# Fitting a helical minibinder to a STAS/SEC14 domain

Aromatic side chains on a protein surface offer a binder nonpolar area to bury, but the polar groups among them give up water at a cost. A mostly helical site on the STAS/SEC14 domain-containing protein of Phototrophicus methaneseepsis poses this problem, mixing phenylalanines and a tryptophan with amides, threonines and an arginine.

Target sequence: MPVKVTRDPELPLLMATLTGEVVVEDIVEIFRRSEELMTPEDDELFRITYVGDAHTTFPEMFKAIQNATLKSGASILDQRIHTIFVGSSTWITFARNAMLQRGLEIPAFENMAMAMEYIHWRLDEATMRKQASKAQ

Starting minibinder, 89 residues: SKEENLKLLSQIKEVIEEQIKEFEKEKNSKVVKTLKKLLDQVEDMMEKIENGDDDDDEEDISEKIEEIKAEFVIVVINYYEYDDDDDDN

Structure prediction before any mutation:
Amino acid sequence: MPVKVTRDPELPLLMATLTGEVVVEDIVEIFRRSEELMTPEDDELFRITYVGDAHTTFPEMFKAIQNATLKSGASILDQRIHTIFVGSSTWITFARNAMLQRGLEIPAFENMAMAMEYIHWRLDEATMRKQASKAQ
Amino acid sequence: SKEENLKLLSQIKEVIEEQIKEFEKEKNSKVVKTLKKLLDQVEDMMEKIENGDDDDDEEDISEKIEEIKAEFVIVVINYYEYDDDDDDN
């Protein structure tokens, strides 16, 4: 299966992995499966989208971005979810630039170790910070 | 390579054509007009590459393709009405 989505047992973290031949339905599955793994107690989660040895085409990637900006639960636009890209694929750069056009800056890292360091830093900082409401 | 650029342009053309059909179905004539301009640009580039004697080298062609991809994504993702009288921003 080119897509797998799991939930970390300890951290507020969803793990989405893309490998093989990826089509738009695999990206939509990330959103659908993420929502299934969320609970009513979840108010903020990180979601790593790891792009491994994945192959796709521009038409499929474009459709994926298009679907990511649609109103749906657990999408990239969901305020509860902080998306992080991991990998070195040029598709990550393309997707990041597209979301920036919608005002969403998505961090990206070359490997999982860097992404996990970022997440731990963010969790430590959030523990020290006020519970300020997210600006709307 | 010119074969890779032609393949990518062909893929971009196909997606633009699909989006034109979608926005025509939604009666968004201003977005359709903008997408048709992008389609003309893509077809023009493909014709120049197929004819084998364009003025641009491989890096310039690749850069223009990336610009078209970026503009296309902006038009569709924002799906704002564009008025050609005001400029394509």

Every structure and binding change here is a computational prediction rather than an experimental observation. Each variant is built on the working design, the best so far. Initially that is the starting sequence, which has no reliable placement on the target. Mutations always refer to the binder.

## 1. L8E, I12A, F72Y, V76M

The L8E/I12A/F72Y/V76M variant is predicted to bind the target worse. Helix 1 loses hydrophobic bulk and gains a charge, while helix 3 gains a hydroxyl and a longer side chain. Neither design docks convincingly, so contacts cannot explain the decline.

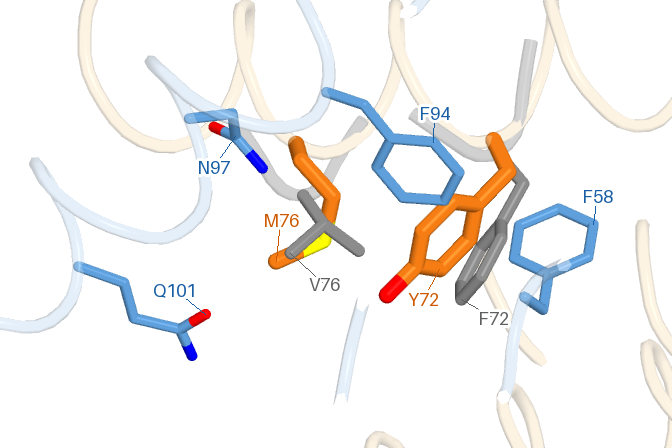
F72Y and V76M near target F58, F94, N97 and Q101, with the old binder overlaid on the new pose, old side chains gray, new ones orange and target residues blue. Each close-up shows one of several predicted models, with close polar atoms joined by dashes; a bond that most other predictions lack is treated as absent in the text.

## 2. K69H

When K69H is introduced into the working design, predicted binding declines. A flexible, charged lysine on helix 3 becomes a shorter, mostly neutral ring. The binder's placement remains uncertain, leaving the cause open, and lysine stays.

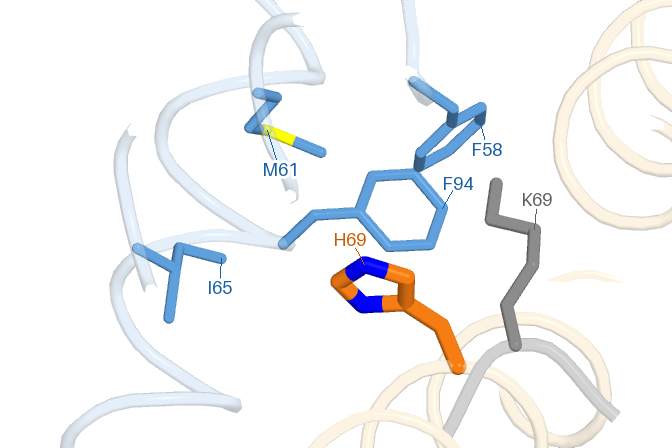
K69H with target F58, M61, I65 and F94.

## 3. V73E

Mutant V73E shows diminished binding in the model. A carboxylate replaces a small hydrophobic group on helix 3. Burying that charge could be costly, but no trustworthy complex supports the idea. Valine stays.

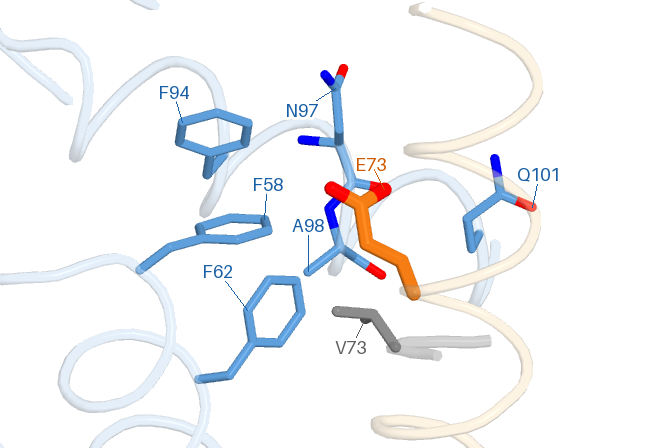
V73E with target F58, F62, F94, N97, A98 and Q101.

## 4. V15A, E18I, Q19E, F72H

With V15A, E18I, Q19E and F72H, computed binding gets worse. These mutations redistribute charge and nonpolar surface on helix 1 and put a more polar ring on helix 3. There are still no dependable contacts to interpret, and the starting sequence remains the working design.

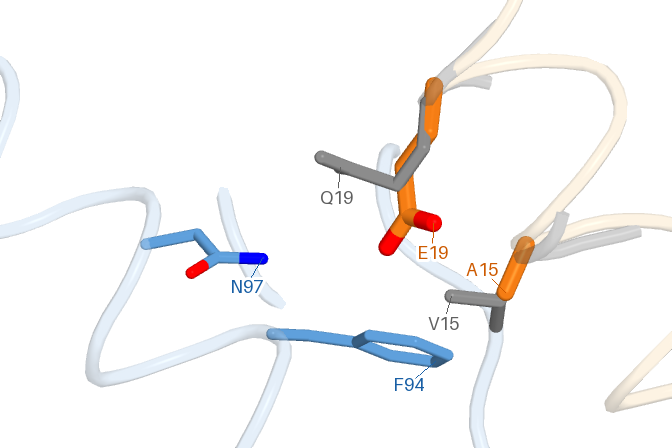
V15A and Q19E near target F94 and N97, with the old binder overlaid on the new pose.

## 5. A70L

Predicted binding by the A70L variant far surpasses that of the working design. A well-defined complex appears, with binder L70 on helix 3 resting against target F94, N97 and A98. Leucine probably fills space beside the phenyl ring and over the small alanine that a methyl group cannot reach, anchoring the helix. A70L is carried forward.

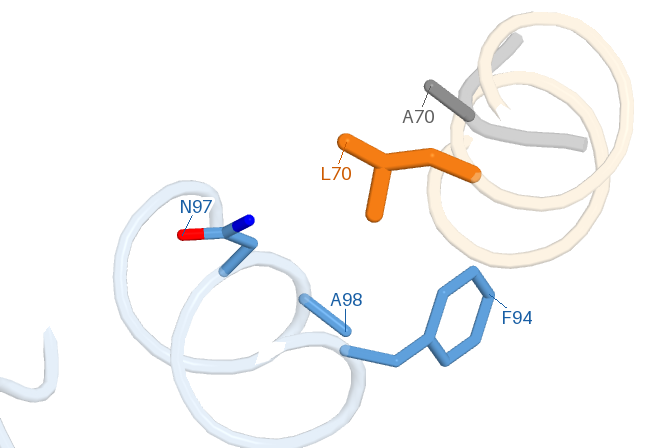
A70L with target F94, N97 and A98.

## 6. K69M, I74N

In modelled binding, K69M with I74N makes the binder superior to the working design. Binder M69 lies against target F58 and F94 as lysine did, plausibly covering the rings without the cost of burying a charge. Binder N74 keeps isoleucine's contact with target Q101, now amide beside amide.

Elsewhere, binder Q11 hydrogen-bonds to the backbone of target F58, binder V15 meets that same residue, and binder E66 bonds to target N97. Binder V73 leaves target F58 and I65, and the backbone of binder I77 loses its bond to target R102. Neither mutation can be credited alone, and both are kept.

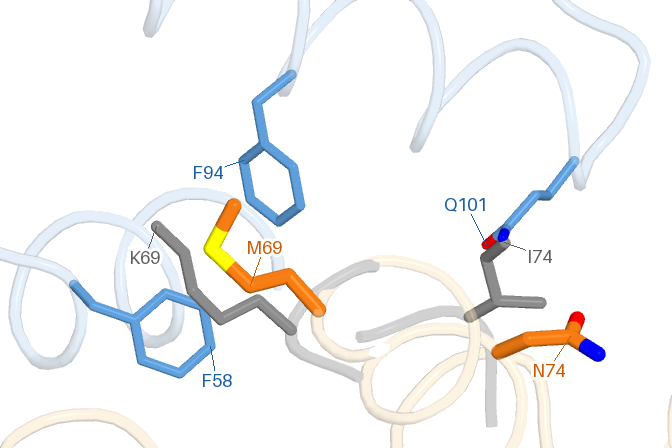
K69M and I74N with target F58, F94 and Q101.

## 7. M69S, V73L, I77L, N78H

The M69S/V73L/I77L/N78H variant is expected to bind the target worse. Binder S69 still touches target F58 and F94, and binder L73 adds target F62 and I65 to its F94 contact. However, binder L77 keeps only target Q66, losing F62, I65 and T69, while binder H78 forfeits asparagine's hydrogen bonds to target Q101 and R102.

These helix 3 losses may outweigh the gains, which include a salt bridge from binder E81 to target R102. All four mutations are dropped.

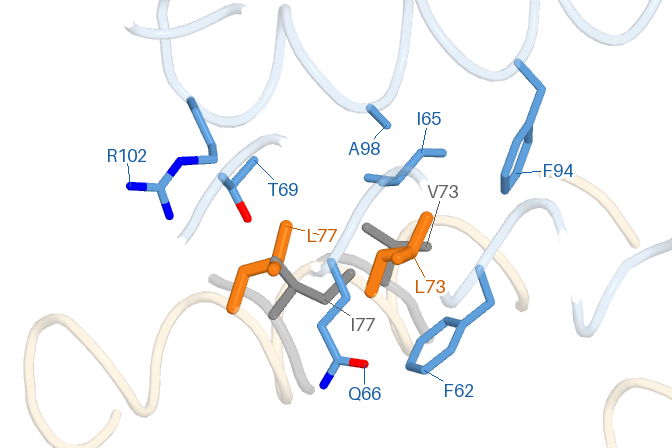
I77L and V73L with target F62, I65, Q66, T69 and F94.

## 8. L8F

When L8F enters the working design, predicted binding declines sharply. Binder L8 on helix 1 only grazes target F58 and W91, whereas phenylalanine presses against both. The added contact does not explain the loss, though a rigid ring may crowd this aromatic cluster. Leucine stays.

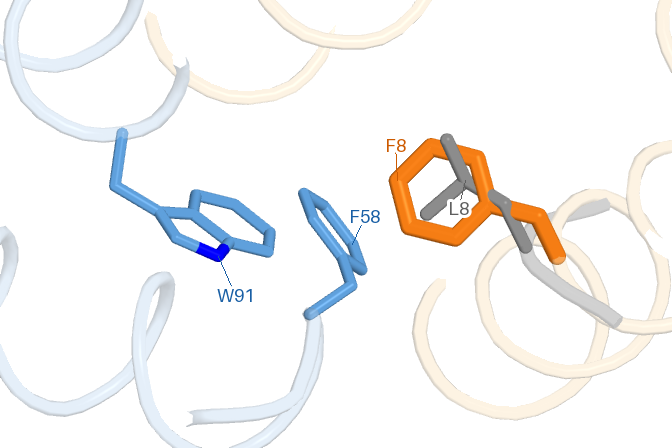
L8F with target F58 and W91.

## 9. N74Q

Mutant N74Q shows enhanced binding in the model. Binder Q74 still leans on target Q101 and now hydrogen-bonds to it through its own backbone, while binder N78 also settles against that glutamine. The extra methylene may therefore help by adjusting how helix 3 sits. N74Q joins the working design.

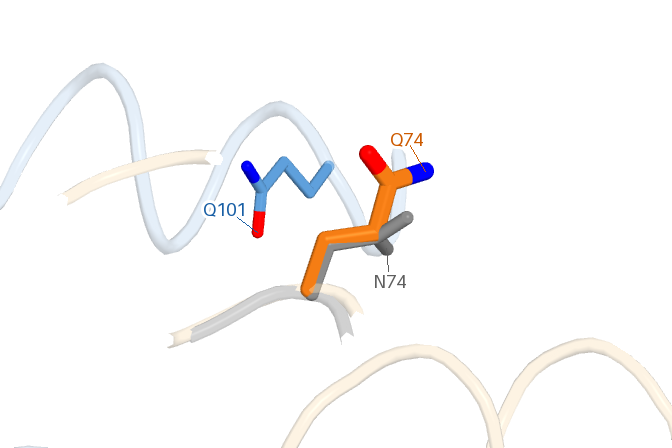
N74Q with target Q101.

## 10. Q11E, D60E, E66M, F72L

With Q11E, D60E, E66M and F72L, computed binding gets better. On helix 1, binder E11 retains the hydrogen bond to the target F58 backbone and the contact with P59, and adds target T57. A carboxylate plausibly suits the free backbone NH groups at the start of that target helix.

Binder position 60 makes no lasting contact before or after. Binder M66 trades a hydrogen bond to target N97 for packing against T93 and F94. Binder L72 keeps target F58 and F62, and its smaller size may be what lets binder V73 reach target F62. Individual contributions are unresolved, and all four are carried forward.

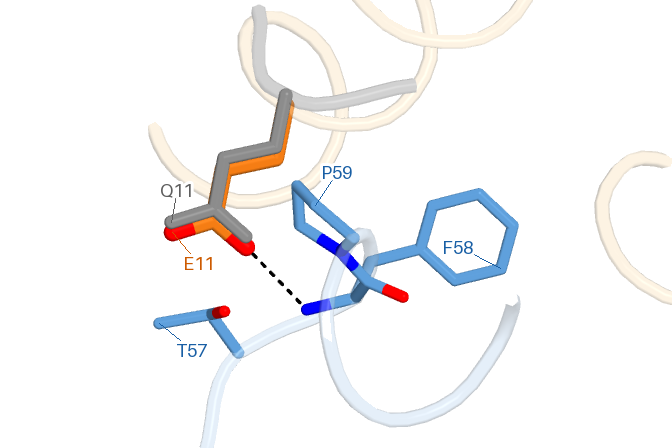
Q11E with target T57, F58 and P59.

## 11. L72A, V73R

Predicted binding by the L72A/V73R variant trails far behind that of the working design. Binder L72 and V73 together cover target F58, F62 and F94, but the mutant can no longer be placed reliably. Alanine removes nonpolar bulk and arginine brings a large charged group among the rings, so either or both could be responsible. Neither is kept.

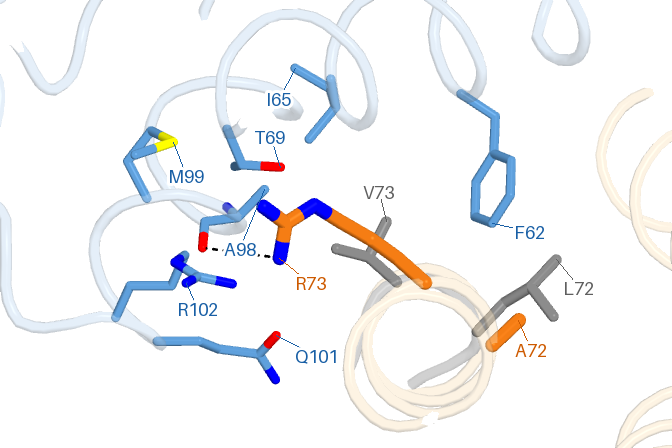
V73R and L72A with target F62, I65, T69, A98, Q101 and R102.

## 12. L70Y

In modelled binding, L70Y makes the binder inferior to the working design. Tyrosine keeps target F94, N97 and the backbone-mediated bond to Q101, and adds a hydrogen bond to N97, but loses A98. Binder M66 also leaves target T93 and F94, although binder L8 and E81 gain contacts. Leucine apparently fits over target A98 better than a long, flat ring does, and it stays.

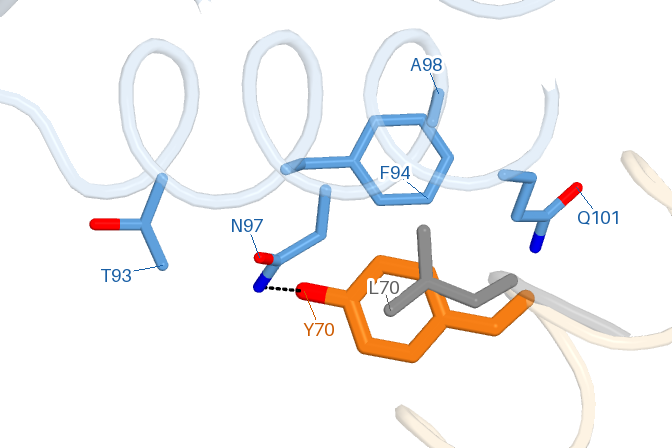
L70Y with target T93, F94, N97, A98 and Q101.

## 13. M66R

The M66R variant is predicted to bind the target about as well. Methionine touches target T93 and F94, whereas arginine finds no persistent partner. This suggests that the packing contributes little. The working design keeps M66.

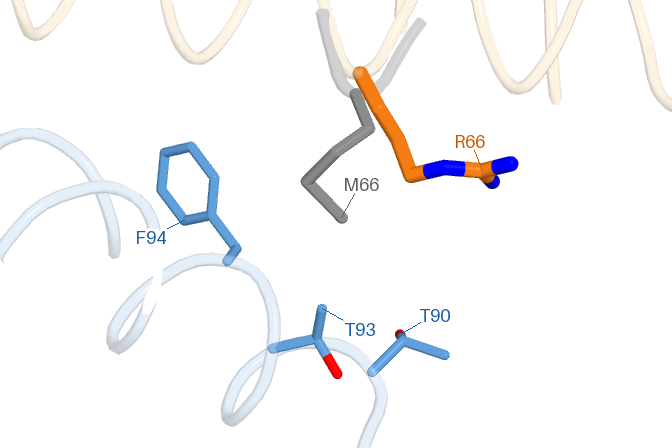
M66R with target T90, T93 and F94.

## 14. V76I

When V76I is introduced, computed binding holds steady. Both branched side chains rest on target F62, and the extra carbon reaches no new partner. Valine seems sufficient and is retained.

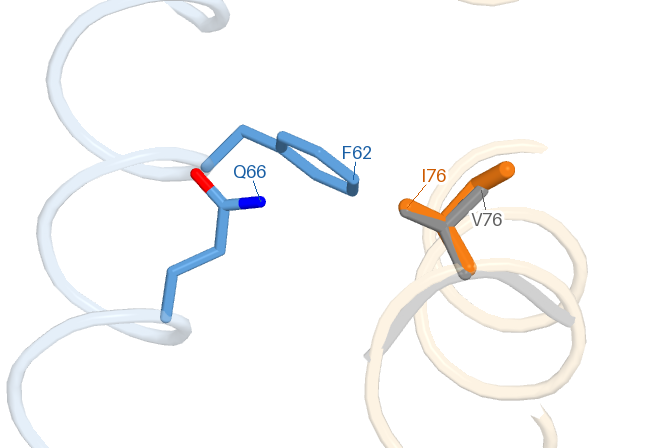
V76I with target F62 and Q66.

## 15. M66S

Mutant M66S shows roughly preserved binding in the model. Serine, like arginine, gives up target T93 and F94. Tolerance of both a small polar residue and a long charged one suggests that binder position 66 is peripheral. The working design is unchanged.

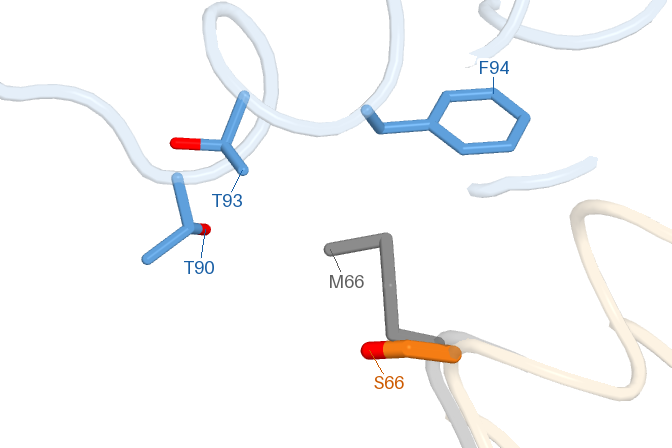
M66S with target T90, T93 and F94.

## 16. I12T, M69L

With I12T and M69L, predicted binding gets worse. Binder T12 still meets target F58 but is smaller and more polar. Binder L69 holds target F58 and F94 yet loses W91, which methionine reaches in the working design. Binder M66 loses target T93, while binder L8 gains target F58. Poorer coverage of the rings is a plausible cause, though the mutations are not separated. Both are dropped.

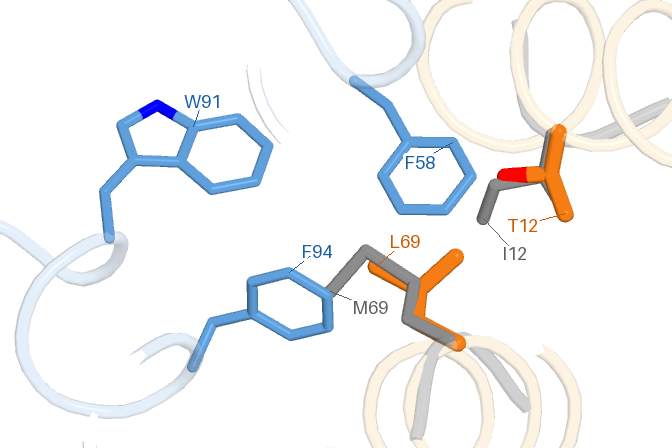
M69L and I12T with target F58, W91 and F94.

## What the predictions favor

The best design is variant 10, which carries Q11E, D60E, E66M, K69M, A70L, F72L and I74Q relative to the start. Its interface is confidently modelled, and its predicted binding is far better than that of the starting sequence.

Final sequence: SKEENLKLLSEIKEVIEEQIKEFEKEKNSKVVKTLKKLLDQVEDMMEKIENGDDDDDEEEISEKIMEIMLELVQVVINYYEYDDDDDDN

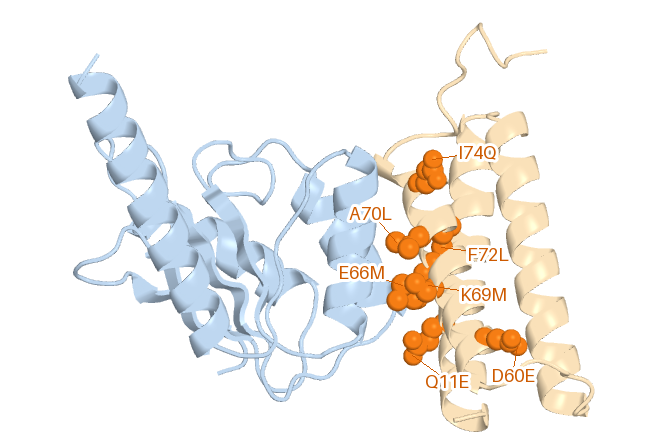
The final complex, with the target pale blue, the binder pale orange and side chains that differ from the start as orange spheres.

The predictions favor an aliphatic face over the target's rings. Leucine at binder position 70, against target F94, N97 and A98, has the clearest support. Flexible binder M69 spans target F58, W91 and F94, while binder L72, V73, V76 and I77 surround target F62. From helix 1, binder I12 and V15 help cover target F58.

Polar residues are favored at the ends of this face: binder E11 at the target F58 backbone, and binder amides Q74 and N78 beside target Q101, with the asparagine also bonding to target R102. Binder position 66 is permissive, and position 76 accepts valine or isoleucine.

The predictions disfavor phenylalanine at binder position 8, tyrosine at 70 and charge at 73. Combined mutations also caution, less directly, against shortening binder residues 12 or 69, cutting 72 down to alanine, or replacing I77 and N78. On this target, a side chain's fit appears to matter more than any extra contact it makes.